The target was a post-transcriptional regulator from Bacillota, possibly a single domain of it: MTKEEIWEMTLPRYLRNDIEAYVKGVEENSSLLDCLWGEVYGSINSALYSYVISDEQARFLRKKYLGINLEDDEHVD

The starting nanobody was: QLQLVESGGGLVQAGGSMRLSCAASRNVNKNFVGWHRQAPGKQRELVAKIIAVFPNYADSVKGRFTISRDNTKNTVYLQMNSLKVEDTAVYYCAARRPRREKEYWGQGTQVTVSS

The two are predicted to dock like this:
């Protein structure tokens, strides 16, 4: 297992649950993907602002699960 | 507006391979990006989609098709292996931001698998 995989196992239950539900939703092509996406995003923020994860760790999770990269420009779509 | 252009289609013998490309006019890392196909007289169906790095596949293509992306080229690929005649269809790329209704579609690329 990588260091990142081991660290992810230590995340708060609410965040792990949201990630698991989202990944399962992607695997199943769930009609609830927008909600599941939003819950992961919100739970990463909750963990960040309660000091459970660092800024770097939040960026890692956002990129890995949500495709969000701070270097990307915001454009029309 | 986001523009999507498919390429890579053509004629291929059964058992062969082909790679489709979906070139986006802007970064689509945050988008749900998918490949759909429509055979003559049939409903359009989702073939594969990718969200961040997480793919999803229709049962009929699992193990044969692979969706991937190149973030530096704003391009999503569909690698199609072990092609069958029933894979013959027009293949479309589609993209949508999470929590937004607007869905962008390419014009499609024809894939024809001959026996």
């Amino acid at each position: 297992m990588t260091k990142e995989e081991i660290w992810e196992m230590t995340l708060p239950r609410y965040l792990r649950n949201d990630i698991e539900a989202y990944v399962k939703g992607v695997e199943e092509n769930s009609s609830l993907l927008d909600c599941l996406w939003g819950e992961v995003y919100g739970s990463i923020n909750s963990a960040l602002y309660s000091y459970v994860i660092s800024d770097e760790q939040a960026r890692f999770l956002r990129k890995k699960y949500l495709g969000i990269n701070l270097e990307d420009d915001e454009h029309v779509d | 507006q986001l523009q999507l252009v498919e390429s890579g289609g053509g004629l291929v013998q059964a058992g062969g391979s082909m790679r489709l490309s979906c070139a986006a006019s802007r970064n689509v890392n945050k988008n749900f990006v998918g490949w759909h196909r429509q055979a003559p007289g049939k409903q359009r169906e989702l073939v594969a989609k990718i969200i961040a790095v997480f793919p999803n596949y229709a049962d009929s293509v699992k193990g044969r098709f692979t969706i991937s992306r190149d973030n530096t080229k704003n391009t999503v690929y569909l690698q199609m292996n072990s092609l069958k005649v029933e894979d013959t269809a027009v293949y479309y790329c589609a993209a949508r931001r999470p929590r937004r209704e607007k869905e962008y579609w390419g014009q499609g690329t024809q894939v024809t698998v001959s026996s």

All structures and effects on binding described here were predicted by computer, and none was measured in a laboratory.

The first trial made Pro98Phe in the binder's CDR3 (numbering runs sequentially along each chain), where the proline had rested against target Trp37. The mutation was predicted to be very harmful, and the starting design stayed as the reference, the best design so far. The variant could not be placed reliably on the target. A phenyl ring may have been too bulky beside Trp37, or the loop may have needed proline's rigidity.

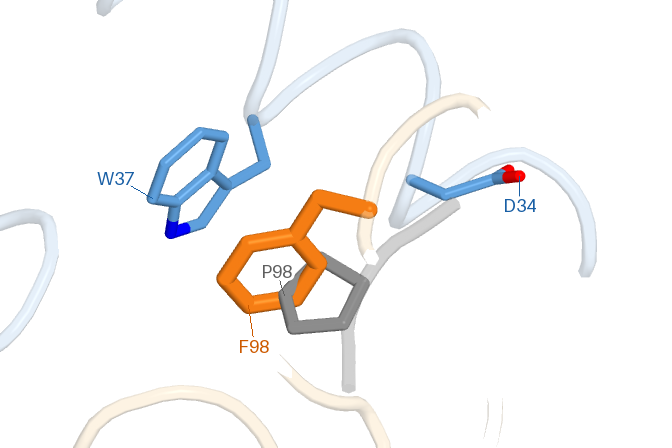
Pro98Phe is shown with target Asp34 and Trp37, with the old side chain in gray, the new one in orange and target residues in blue. Throughout, dashed lines are the polar contacts of just the one model drawn; some don't hold up in repeat predictions, and the text doesn't count them.

The second trial combined Asn29Tyr in CDR1 with Arg99Lys in CDR3. Binder Asn29 had hydrogen-bonded to target Asp72, while Arg99 had touched target Asp34 and Trp37 and bonded to Asp34 through its backbone. The pair was predicted to be harmless but no help, and was not kept. The tyrosine bonded to the backbone of target Lys63 and touched Lys63 and Gly67, the lysine preserved the arginine's contacts, and binder Phe32 lost touch with Trp37. Both replacements seemed tolerable, although opposing effects could have cancelled.

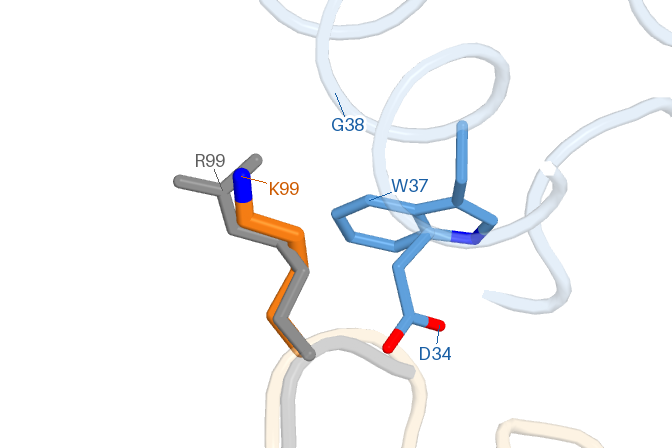
Arg99Lys is shown beside target Asp34, Trp37 and Gly38.

The third trial made Phe54Leu in CDR2, where the phenylalanine had lain against Val23, Val26 and Tyr65 on the target's helices. The modelled interface improved greatly, and this variant became the reference. Leucine kept those partners and added target Tyr22. Next door, binder Val53 gained contact and a backbone-to-backbone hydrogen bond with target Lys64, although Phe32 parted from Trp37. The smaller, nonplanar side chain probably fitted this hydrophobic patch better and let the loop settle closer.

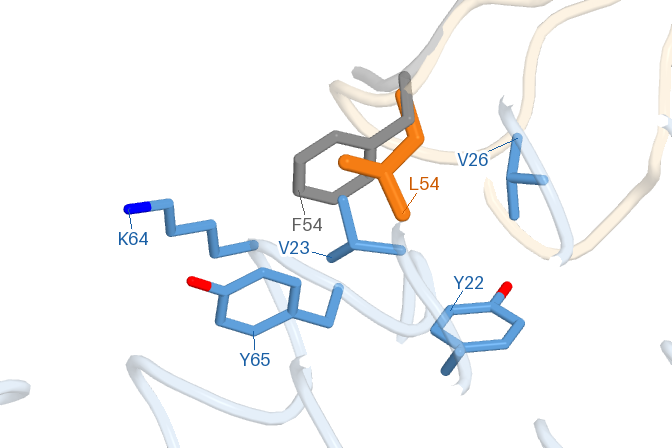
Phe54Leu is shown among target Tyr22, Val23, Val26, Lys64 and Tyr65.

In the fourth trial, Lys49His replaced a CDR2 lysine that had touched and hydrogen-bonded to Asn29 in a target loop. This was predicted to weaken binding and was dropped. Histidine still met that asparagine but made no hydrogen bond, while binder Asn56 gained contact with target Glu27. The short ring probably could not put a donor where lysine's long, flexible chain had.

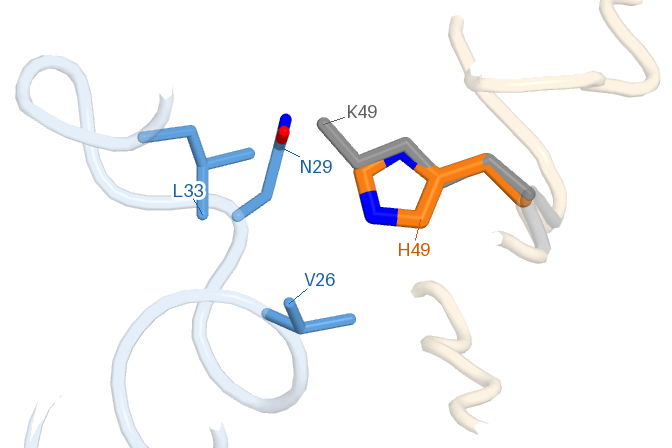
Lys49His is shown near target Val26, Asn29 and Leu33.

The fifth trial, Leu54Ile, changed the leucine lying against target Tyr22, Val23, Val26 and Tyr65. The variant was predicted to bind worse, so leucine stayed. Isoleucine lost Tyr65, the backbone bond from binder Val53 to target Lys64 disappeared, and binder Asn56 shifted its packing from Val26 to Glu27. Since the two side chains are equal in size, shape was the likely cause: isoleucine branches right beside the backbone, and leucine one carbon farther out.

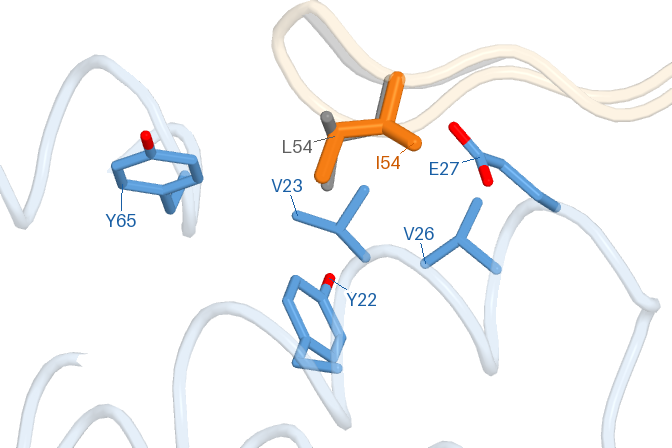
Leu54Ile is shown with target Tyr22, Val23, Val26, Glu27 and Tyr65.

The sixth trial made Asn29Gly in the binder's CDR1, where the asparagine by then leaned on target Gly67. The modelled interaction was about as strong as before, and the reference stood. Glycine only grazed target Leu66 and Gly67, binder Val53 lost its backbone bond to Lys64, and Leu54 lost Tyr65. The side chain at binder position 29 apparently mattered little, and the contacts did not explain why the other losses cost nothing.

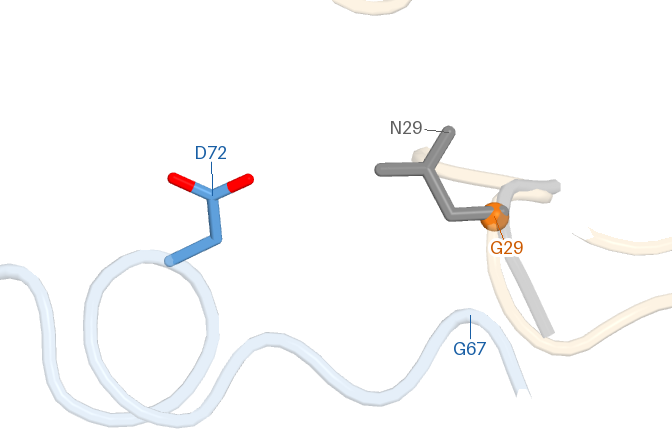
The binder's Asn29Gly is shown with target Gly67 and Asp72.

The seventh trial made Ala52Met in CDR2, at an alanine that had sat against target Tyr65. The modelled interface deteriorated severely, and the mutation was discarded. No dependable arrangement of the complex emerged. The likeliest reading was that the space beside Tyr65 had room for a methyl group but not for methionine's long chain.

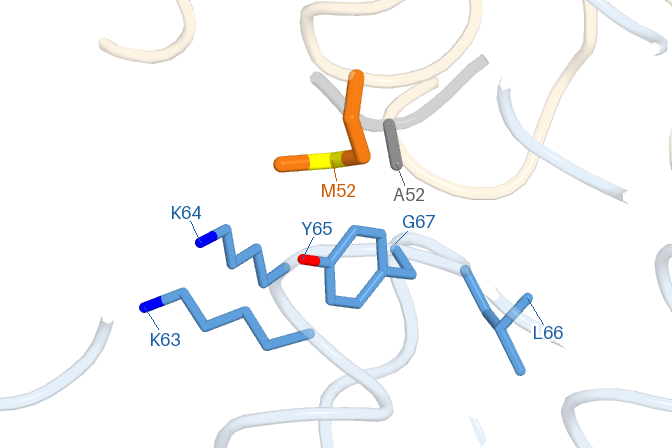
Ala52Met is shown alongside target Lys63, Lys64, Tyr65, Leu66 and Gly67.

In the eighth trial, Arg99Asp reversed the charge of the CDR3 residue that had lain against target Asp34 and Trp37, its backbone bonded to Asp34. The variant was predicted to bind much worse and was set aside. Aspartate kept only a faint contact with Asp34, and binder Asn56 lost touch with target Asn29. Repulsion between the carboxylates and a shorter reach toward Trp37 were plausible causes, consistent with the long, positive lysine having preserved the contacts.

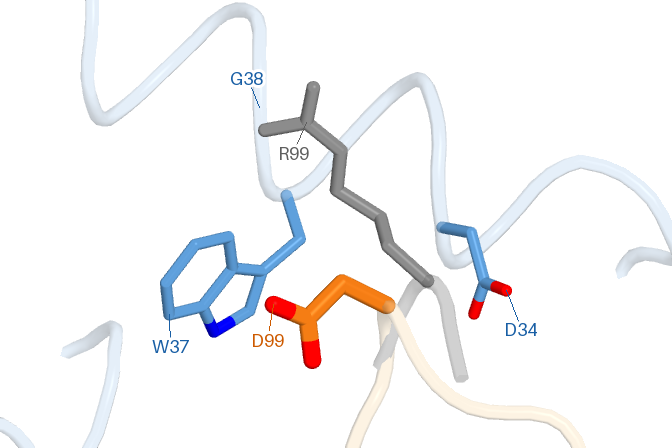
Arg99Asp is shown beside target Asp34, Trp37 and Gly38.

The ninth trial made Asn56Pro in CDR2. The asparagine had hydrogen-bonded to the backbone of target Val26 and Glu27 and touched target Val26 and Asn29. The mutation was predicted to weaken binding greatly and was not kept. The binder's position became too uncertain for contacts to be read. Proline restricts the backbone and lacks an amide hydrogen, so it may have distorted this stretch of CDR2.

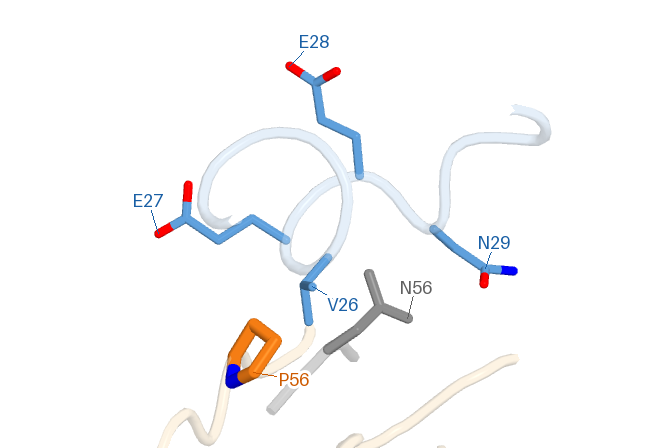
Asn56Pro is shown with target Val26, Glu27, Glu28 and Asn29.

The tenth trial, Leu54Val, returned to the leucine in contact with target Tyr22, Val23, Val26 and Tyr65. The modelled interaction got much weaker, leaving the reference unchanged. The variant had no trustworthy docked position. Valine shares isoleucine's early branch and is shorter still, so the series suggested that this patch needed leucine's reach without phenylalanine's bulk.

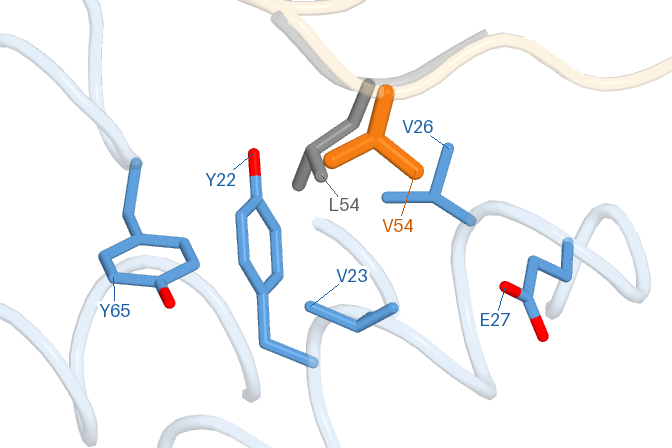
Leu54Val is shown among target Tyr22, Val23, Val26, Glu27 and Tyr65.

The eleventh trial made Phe32Pro in CDR1, where the aromatic ring had rested on target Leu33. It was predicted to be very harmful, and phenylalanine was retained. The complex could not be modelled with confidence. Proline removed a large hydrophobic surface and may also have disturbed the binder's backbone, and the trial could not separate these effects.

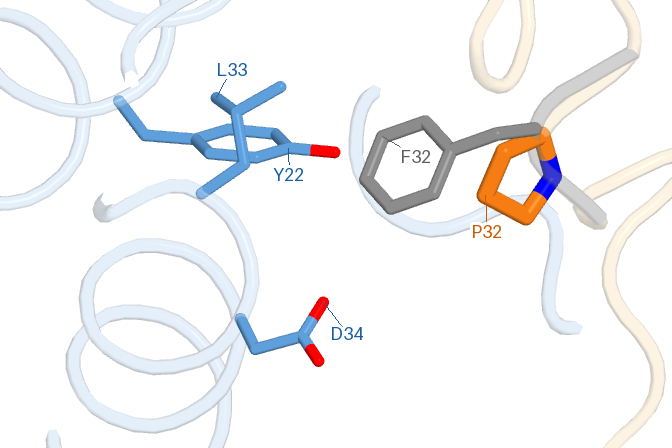
Phe32Pro is shown with the variant laid onto the earlier design's pose, near target Tyr22, Leu33 and Asp34.

In the twelfth trial, Asn27His altered a CDR1 residue that had only brushed target Asp72. Predicted binding was essentially unchanged, and the mutation was not carried forward. Histidine made fuller contact with Asp72, binder Asn29 traded its packing against Gly67 for a hydrogen bond to that residue's backbone, and Val53 lost its backbone bond to Lys64. Either these changes balanced or this edge of the interface contributed little.

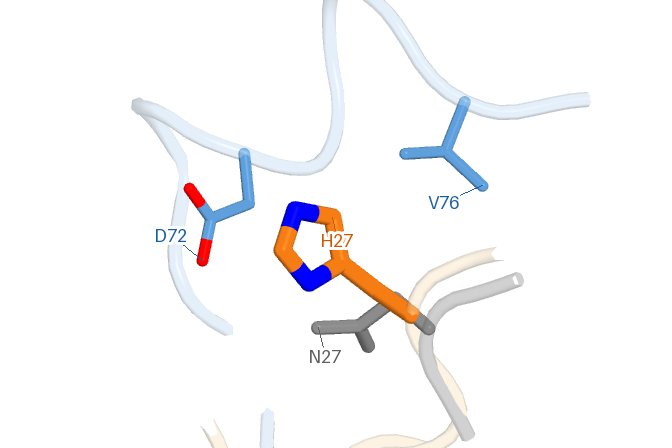
Asn27His is shown near target Asp72 and Val76.

The thirteenth trial, Asn56Gly, removed the CDR2 side chain that had bonded to the backbone of target Val26 and Glu27 and touched target Val26 and Asn29. The variant was predicted to bind better and became the reference. Glycine itself scarcely reached Val26 and Glu27, but binder Lys49 gained contacts with target Val26 and Leu33, and binder Lys30 with Gly67. The asparagine's hydrogen bonds were evidently dispensable. A small, flexible residue may have let its neighbours seat better, which would also fit the damage predicted for rigid proline.

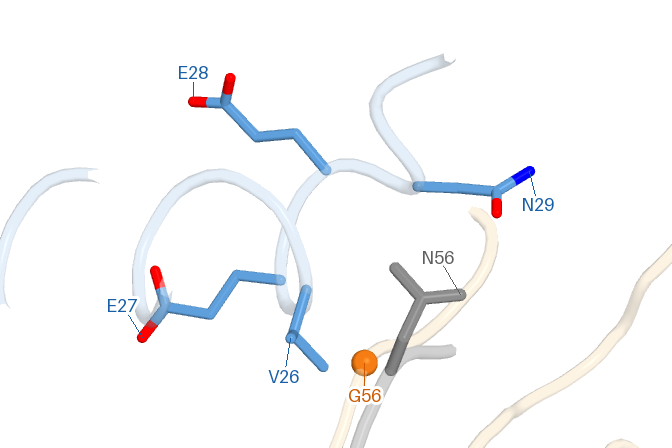
Asn56Gly is shown with target Val26, Glu27, Glu28 and Asn29.

The fourteenth trial made Pro98His at the CDR3 proline lying against target Trp37. The modelled interface deteriorated sharply, and proline stayed. Histidine lost Trp37 and only skimmed Asp34, and a new hydrogen bond from binder Lys49 to the backbone of Val26 did not compensate. With both a polar and a nonpolar aromatic ring faring badly, proline's compact shape or its hold on the loop seemed to be what counted.

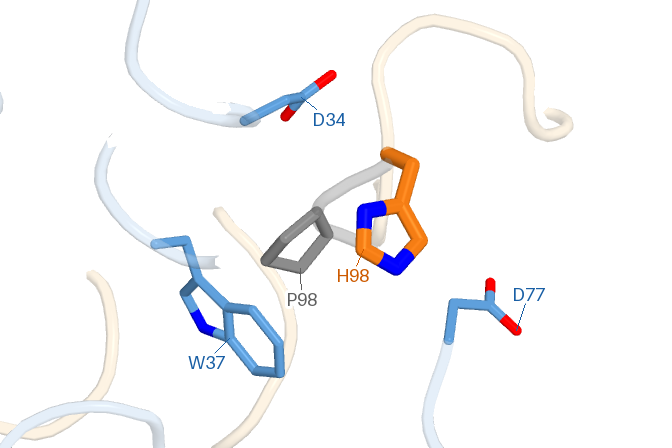
Pro98His is shown beside target Asp34, Trp37 and Asp77.

The fifteenth trial made Ile51Leu in CDR2, where the isoleucine had touched target Val26. This variant was predicted to bind far worse and was dropped. Leucine met target Leu66 instead of Val26, and binder Lys30 lost Gly67. Moving the branch probably redirected the side chain away from the helix. The preference was the reverse of that at position 54, a reminder that each site can favor its own isomer.

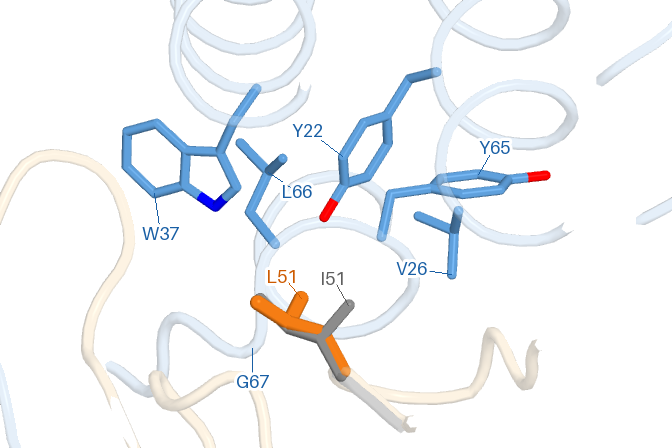
Ile51Leu is shown among target Tyr22, Val26, Trp37, Tyr65, Leu66 and Gly67.

In the sixteenth trial, Lys30Met replaced a CDR1 lysine that had lain along the target loop at Gly67 and Ile68. The modelled interaction got much weaker, so lysine was retained. Methionine found no consistent partner on the target. Because the two side chains are similar in length, the loss of charge was a possible cause, although the lysine had shown no salt bridge to support that idea.

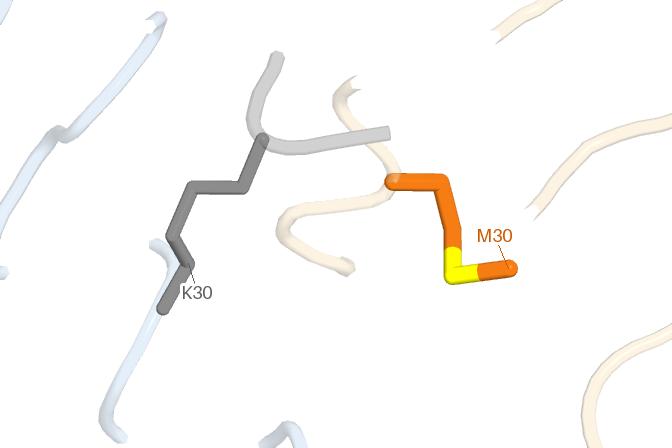
Lys30Met is shown with the old binder laid onto the new pose, with no target residue close enough to be drawn.

The seventeenth trial paired Val53Thr with Pro55Val in CDR2. Val53 had touched target Lys64 and shared a backbone hydrogen bond with it, while Pro55 had only grazed target Val26 and Glu27. Together the mutations were predicted to strengthen binding, and both entered the reference. Threonine kept the valine's contacts and added a hydrogen bond to the Lys64 backbone, Val55 remained marginal, and binder Asn29 gained a bond to the backbone of Gly67. The new hydroxyl was a plausible contributor, but so was a freer backbone at position 55, and neither mutation was tested alone.

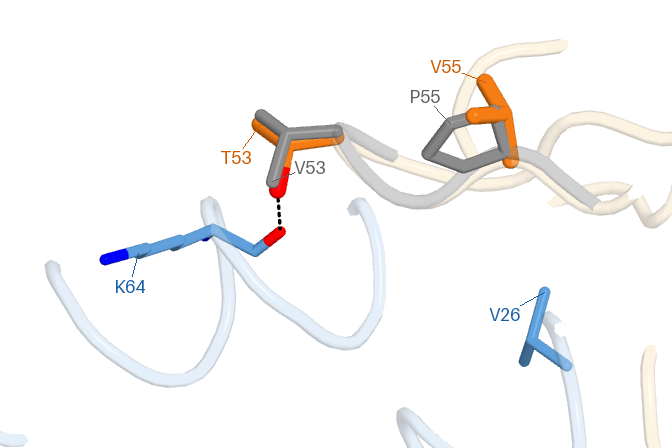
Val53Thr and Pro55Val are shown with target Val26 and Lys64.

That variant was the best overall. It carried Val53Thr, Phe54Leu, Pro55Val and Asn56Gly, had a confidently modelled interface, and was predicted to bind far better than the start. Its sequence was: QLQLVESGGGLVQAGGSMRLSCAASRNVNKNFVGWHRQAPGKQRELVAKIIATLVGYADSVKGRFTISRDNTKNTVYLQMNSLKVEDTAVYYCAARRPRREKEYWGQGTQVTVSS

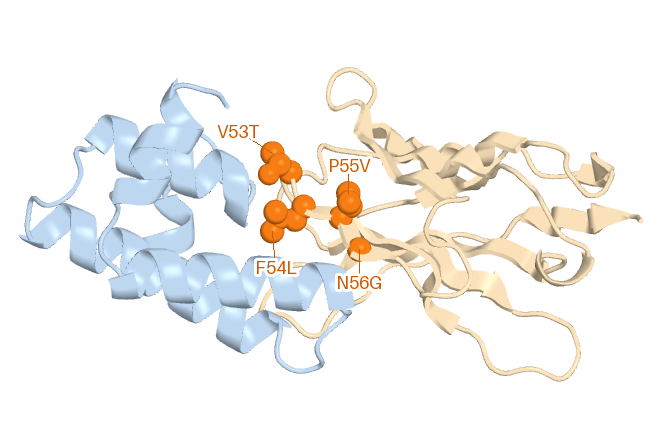
The whole final complex is shown with the target in pale blue, the binder in pale orange and the side chains that differ from the start as orange spheres.

Overall, the predictions favored a closely fitted CDR2 on the hydrophobic surface formed by target Tyr22, Val23, Val26, Tyr65 and Leu66. That meant leucine at binder position 54, isoleucine at 51 and a small side chain such as alanine at 52. Glycine was preferred at 56, and Thr53 with Val55 was favored as a pair, with the threonine bonding to the backbone of target Lys64. Position 49 appeared to need a long hydrogen-bond donor such as lysine to reach target Asn29.

Around that core, the predictions favored keeping binder Lys30 against target Gly67 and Ile68, Phe32 against Tyr22 and Leu33, and Pro98 against Trp37, with a long, positive side chain at 99 beside Asp34. Binder Arg96 also formed a salt bridge with Asp34 but was never varied. Binder positions 27 and 29 tolerated the changes tried, without predicted gain. The choices to avoid were a negative charge at 99, aromatic rings at 98, methionine at 30 or 52, proline at 32 or 56, histidine at 49, leucine at 51, and a bulky or early-branching side chain at 54.